# Designing a minibinder for the edge of an HMA domain

An exposed strand poses a double chemical problem: its backbone needs hydrogen-bond partners, while the nonpolar and acidic side chains around it need different kinds of neighbors. The target here, an HMA domain-containing protein from Actinomycetota, offered such a site to an 86-residue minibinder.

Target sequence: MSISVEVQVIGMTCGHCVSAVTEEVSGVAGVTGVDVDLAAGRVTITSESGFDLDEVEAAIAEAGYSLA

Starting binder: SSVIALIAEALRAEFARREPEPEAEKLRIEFRFPGGGGTVRVEATGKELLEMLEEFARALEEDPEASEEARRDLRDLVERYRRLAQ

Here is the predicted structure of the unmutated complex.
């Protein structure tokens, strides 16, 4: 089973954002991949088993940003 | 608010409109978050979706904060998918 979730993230304005968001979101249980499109402000999260969106929201907040 | 819960609700809404066709191949499902802040895409076989729904239903039965309506709705969805798999 393949799950792909695209979310808009507010406040990502620099190159450090990519590594910070990738690191935090990759730590969420069930997440198998993270792609950050800085220009679009979009994060794509992949999983095979699902994950908790509240944990992703918390991971994004820990990186310094917020979900739209 | 798990991704699995969002997928289950999207599948319930689809069944309200039409029954899915019984196929051996992978299904592709796409839907937006409530409020429109994101998009979920799923590629799965009917068997994988059934297994996912059965796991979620078991978790919901054990969750003291889940409403009885939510438990019932998911049990009904599982039974519909189980019937299609036979």
């Amino acid at each position: 089973m393949s799950i792909s979730v695209e979310v808009q993230v507010i406040g990502m304005t620099c190159g450090h954002c990519v590594s910070a968001v990738t690191e935090e979101v990759s730590g969420v249980a069930g997440v198998t991949g993270v792609d950050v499109d800085l220009a679009a402000g979009r994060v794509t999260i992949t999983s095979e088993s699902g994950f908790d969106l509240d944990e992703v929201e918390a991971a994004i907040a820990e990186a310094g940003y917020s979900l739209a | 608010s798990s991704v699995i819960a969002l997928i289950a609700e999207a599948l319930r809404a689809e069944f309200a409109r039409r029954e899915p066709e019984p196929e051996a191949e992978k299904l592709r499902i796409e839907f937006r978050f409530p409020g429109g802040g994101g998009t979920v895409r799923v590629e799965a076989t009917g068997k994988e979706l059934l297994e996912m729904l059965e796991e979620f239903a078991r978790a919901l039965e054990e969750d003291p904060e889940a409403s009885e309506e939510a438990r019932r709705d998911l049990r009904d969805l599982v039974e519909r998918y189980r019937r299609l798999a036979q």

The binder's second strand paired with the target's first, flanked by contacts from the binder's first strand and first two helices. Residues below belong to the binder unless marked as the target's. All structures and shifts in binding were computed, and none was checked by experiment.

## Step 1: S to N at position 2, T to S at 39, E to P at 48

S2 grazed target F51 and D52, T39 paired with target E6, and the loop residue E48 hydrogen-bonded to target M1. Following these edits, predicted binding was worse than the baseline's. The binder shifted, both bonds disappeared, and the first helix lost packing, though no single edit could be blamed.

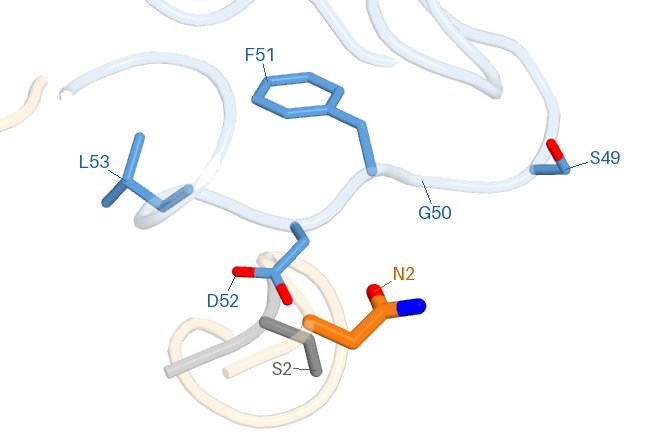
S to N at position 2, with the old side chain gray, the new orange, and target G50, F51 and D52 blue. In every panel, a dashed line is a polar contact in that particular model; the description keeps to bonds found in a majority of the models.

## Step 2: S to D at position 1, I to Y at 7, E to D at 43

S1 and E43 made backbone bonds to target L53 and S2, respectively, while I7 touched target I3. The variant was predicted to associate far less readily. It had no reliable placement, perhaps because D1 brought negative charge near target D52 and D54.

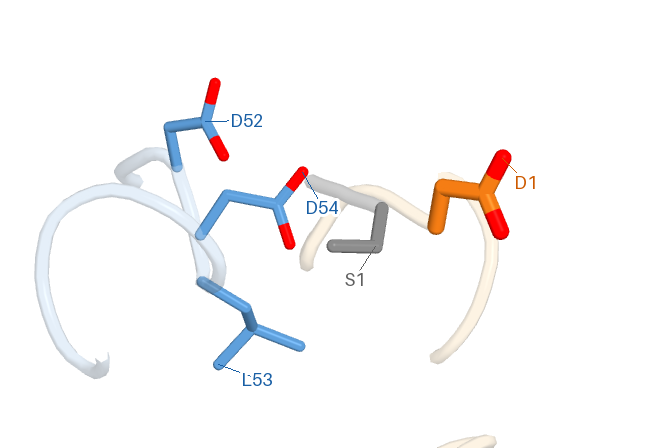
S to D at position 1, beside target D52, L53 and D54.

## Step 3: F to Y at position 33, R to S at 41, A to I at 44

On the strands, F33 covered target V5, V7 and L53, R41 formed a salt bridge with target E6, and A44 touched target M1. With these edits, modelled binding was greatly reduced. Y33 met target L53 and L67 only, and S41 bonded through backbone alone. Lost packing and charge pairing may both have contributed.

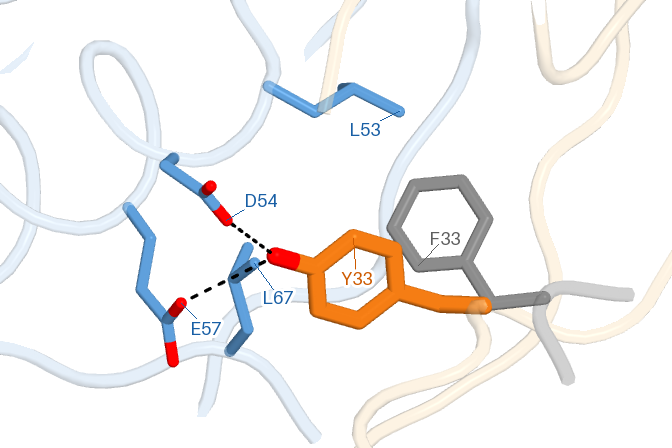
F to Y at position 33 near target L53 and L67, with the old binder overlaid on the new pose.

## Step 4: E to D at position 48

E48 lay against target M1 and bonded to its backbone. Compared with the baseline, the variant was predicted to bind more weakly. The shorter aspartate kept the charge but apparently lacked the reach, and E43 also lost its strand pairing.

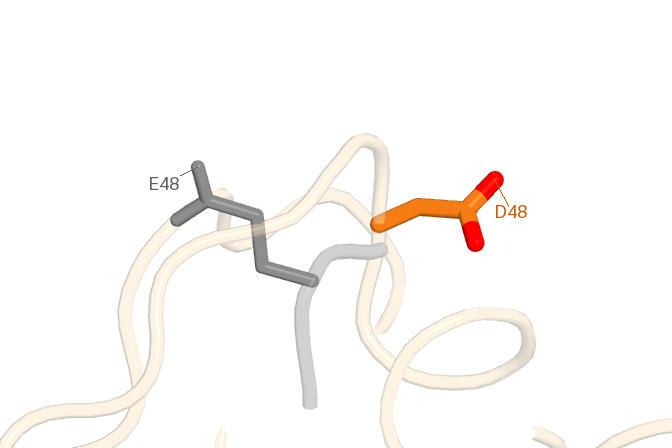
E to D at position 48, with the old binder overlaid on the new pose.

## Step 5: I to T at position 4, G to Y at 37, T to H at 39

I4 rested on target G50, while G37 and T39 paired with target Q8 and E6. After these edits, the target was expected to be bound less well. Both pairings survived and Y37 added packing, but T4 left target G50, possibly a greater loss.

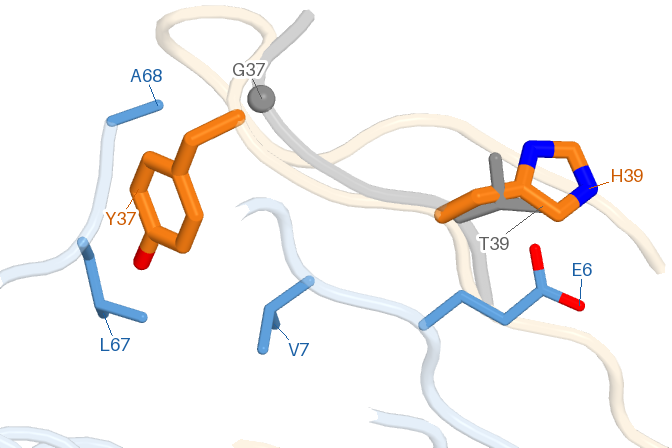
G to Y at position 37 and T to H at 39, near target E6, V7, L67 and A68.

## Step 6: S to T at position 2, L to F at 6, R to K at 41

S2 and L6 skimmed target F51 to L53, and R41 paired with target E6. The modelled variant associated less readily. F6 packed against target L53 and K41 kept the salt bridge, but F33 lost target V7, which may explain the decline.

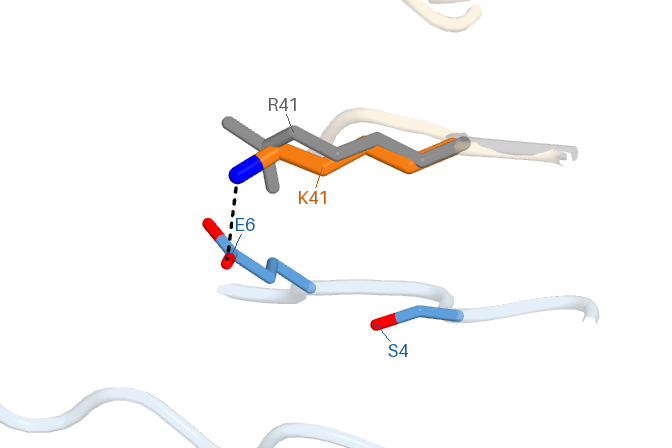
R to K at position 41, beside target S4 and E6.

## Step 7: F to R at position 33

The F33 ring sat on target V5, V7 and L53. With arginine there, predicted binding fell sharply. No dependable complex emerged, plausibly because this pose put a charge among nonpolar side chains.

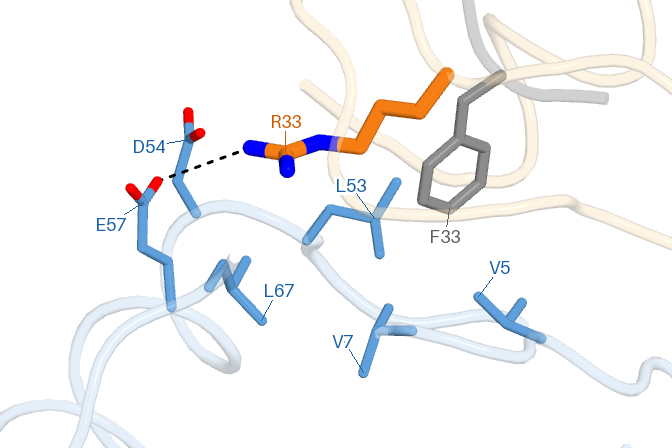
F to R at position 33, among target V5, V7, L53 and E57.

## Step 8: V to I at position 3, E to G at 48, L to I at 49

V3, in the first helix, touched target V5, F51 and L53; E48 held target M1, which L49 brushed. Against the baseline, this variant was predicted to bind more tightly, and all three edits were carried forward.

I3 packed against target V5, G50 and F51, while G48 and I49 made no lasting contact. The binder shifted, bringing F33 to target L67 and V40 to target V7. A larger nonpolar anchor and a freer loop may together have allowed a better fit.

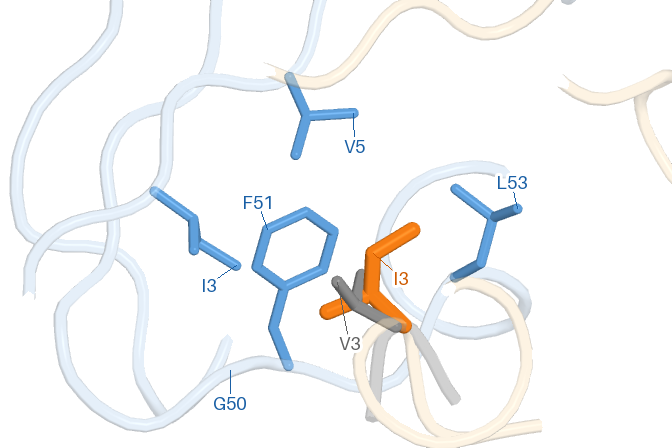
V to I at position 3, against target V5, G50 and F51.

## Step 9: L to A at position 6, A to E at 13, F to R at 33

L6 now touched target L53, A13 lay outside the interface, and F33 met target L53, E57 and L67. Following these edits, predicted binding roughly matched the baseline, which was retained. R33 formed a salt bridge with target E57 while A6 lost contact, so gain and loss may have cancelled.

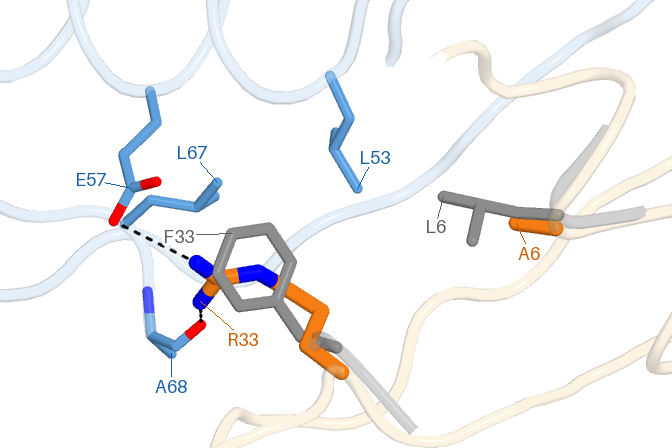
F to R at position 33 and L to A at 6, near target L53 and E57.

## Step 10: I to R at position 3

I3 nestled against target V5, G50 and F51. The variant was expected to associate far less readily. Its placement became uncertain, probably because this nonpolar patch could not accommodate a long, charged side chain.

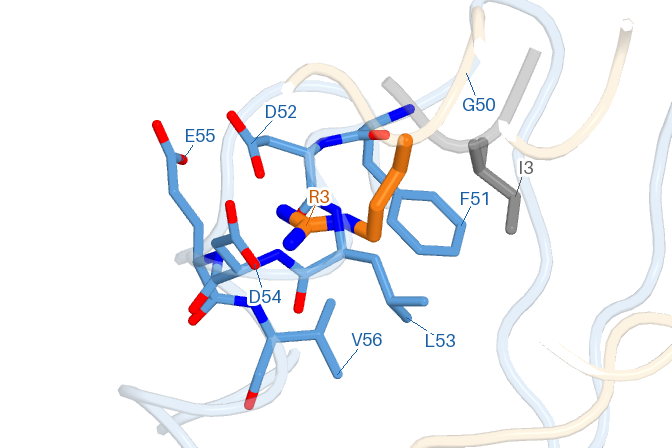
I to R at position 3, overlaid on the earlier pose near target G50, F51 and L53.

## Step 11: F to R at position 33

F33 lay against target L53, E57 and L67. With this edit alone, predicted binding was enhanced, and the variant became the baseline.

R33 still packed against target L53 and L67, adding a salt bridge to target E57 and hydrogen bonds to the backbone of target L67 and A68. Arginine's nonpolar stem and charged tip suit such mixed surroundings. The contrast with step 7 probably reflected the shifted pose, and the other edits in step 9 had apparently masked the gain.

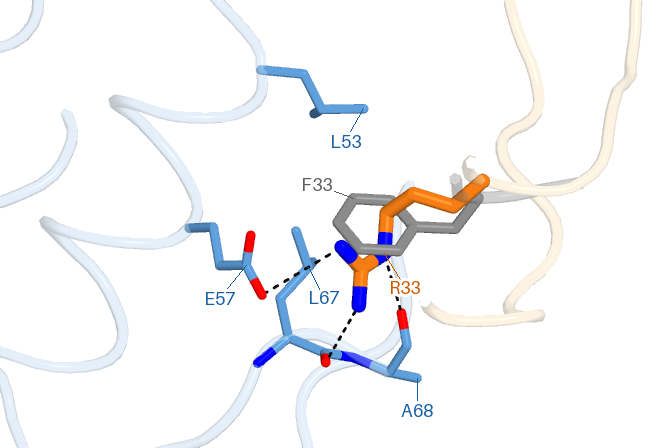
F to R at position 33, beside target L53, E57, L67 and A68.

## Step 12: E to V at position 55

E55, in the second helix, leaned on target M1. Compared with the baseline, computed binding was much weaker. V55 kept that contact, but R33 lost a hydrogen bond and V40 left target V7. Valine, a poor helix former, may have disturbed the fold.

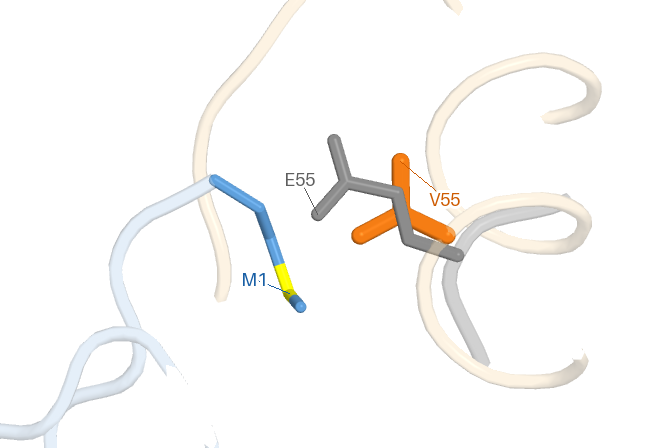
E to V at position 55, beside target M1.

## Step 13: R to I at position 33, G to V at 38, E to S at 43

R33 engaged target E57, G38 grazed target A68, and E43 paired with target S4. After these edits, predicted binding was far worse. V38 gained packing, but I33 only brushed target L53, and the strand slid back toward its starting alignment. Losing arginine's polar bonds probably contributed.

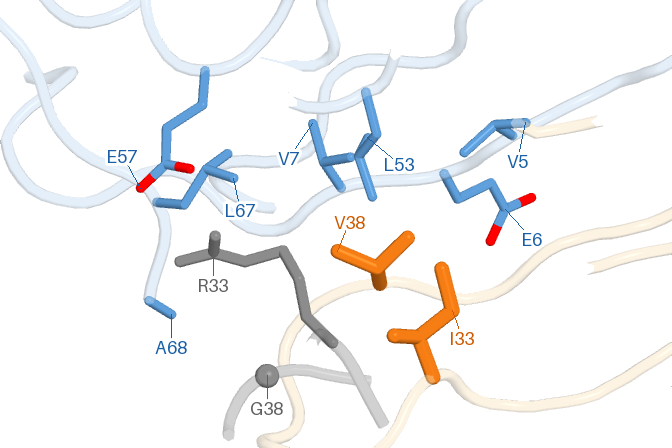
R to I at position 33 and G to V at 38, near target V7, L53 and E57.

## Step 14: R to S at position 33, R to M at 41, F to L at 56

R33 reached target E57, R41 paired with target E6, and F56 covered target M1 and I3. This variant was predicted to associate less readily. M41 kept the backbone bond, but S33 merely grazed target A68 and L56 lost target I3, suggesting both were too small.

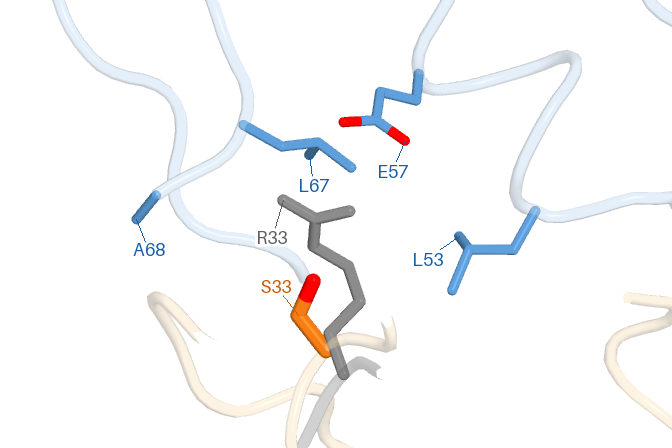
R to S at position 33, near target E57, L67 and A68.

## Step 15: I to E at position 3, R to P at 33, R to E at 58

I3 and R33 gripped target F51 and E57, respectively; R58 had no steady partner. With these edits, modelled binding dropped steeply. No convincing pose remained, perhaps because glutamate resisted burial and proline disrupted the strand.

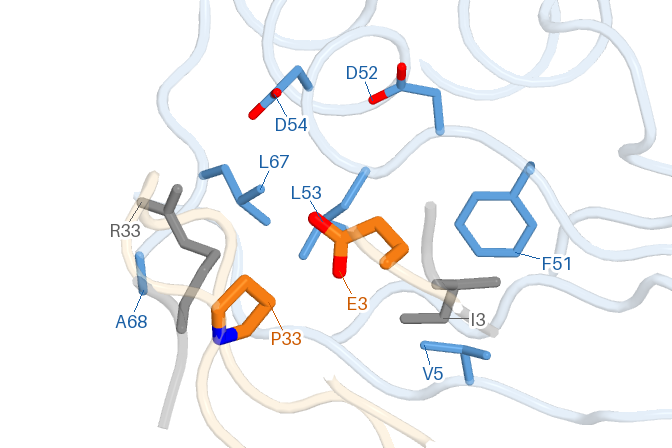
I to E at position 3 and R to P at 33, overlaid on the earlier pose near target F51, L53 and L67.

## Step 16: S to H at position 1, I to W at 4, V to Y at 42

S1 bonded to target D52, L53 and D54, I4 touched target G50, and V42 covered target V5. Against the baseline, predicted binding was far weaker. The complex was poorly defined, possibly because the larger side chains crowded the interface.

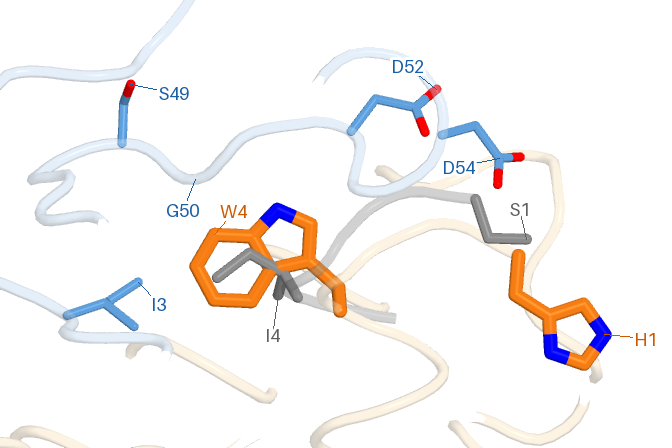
I to W at position 4 and S to H at 1, near target G50, D52 and D54.

## Step 17: P to I at position 22

P22 occupied a loop with no lasting target contact. Following this edit, expected binding was much worse. I22 made none either, so the contacts offered no explanation.

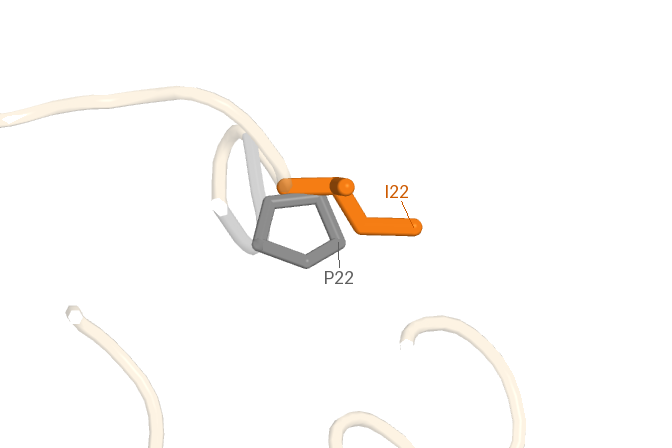
P to I at position 22.

## Step 18: I to A at position 3, R to P at 33, F to W at 56

I3 met target V5 and F51, R33 held target E57, and F56 covered target M1 and I3. The modelled variant associated far less readily. It could not be placed reliably; a shrunken anchor, a strand proline or a bulkier ring could each have contributed.

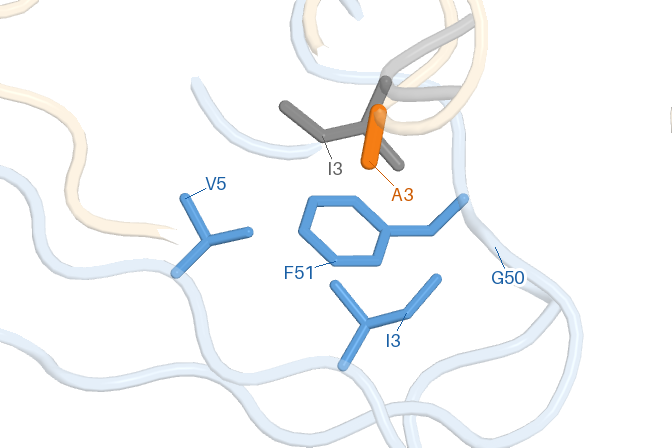
I to A at position 3, near target V5, G50 and F51.

## Step 19: E to I at position 51

E51, in the second helix, only brushed target M1. With isoleucine there, predicted binding was greatly reduced. No trustworthy pose emerged, a result that so slight a contact did not explain.

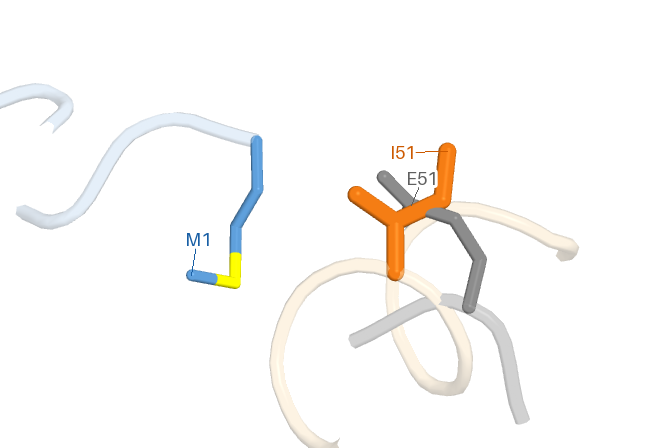
E to I at position 51, overlaid on the earlier pose near target M1.

## The resulting design

The best design came from step 11 and was predicted to bind far better than the start. It carried V to I at position 3, F to R at 33, E to G at 48 and L to I at 49.

Final binder: SSIIALIAEALRAEFARREPEPEAEKLRIEFRRPGGGGTVRVEATGKGILEMLEEFARALEEDPEASEEARRDLRDLVERYRRLAQ

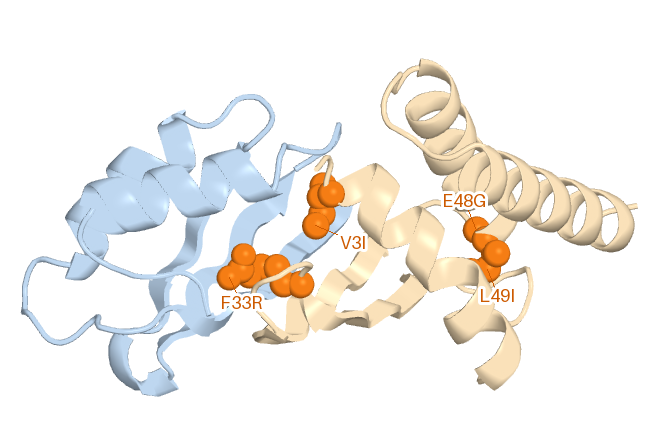
The final complex, with the target pale blue, the binder pale orange and the changed side chains as orange spheres.

The predictions favor a strand paired with target S2, S4 and E6, with V40 and V42 covering target V7 and V5. They favor compact residues at the helix tip, namely serine at position 1 and nonpolar isoleucine at 3 and 4, supported by L6 on target L53. M52, E55 and F56 surround target M1. At position 33 they favor arginine, provided the pose presents it to target E57 and the backbone of target L67 and A68.

They disfavor charge at position 3, branched nonpolar replacements for E51 or E55, and isoleucine in place of P22. Combined edits also argue, less directly, against shortening R33 or adding bulk at positions 1, 4 and 42.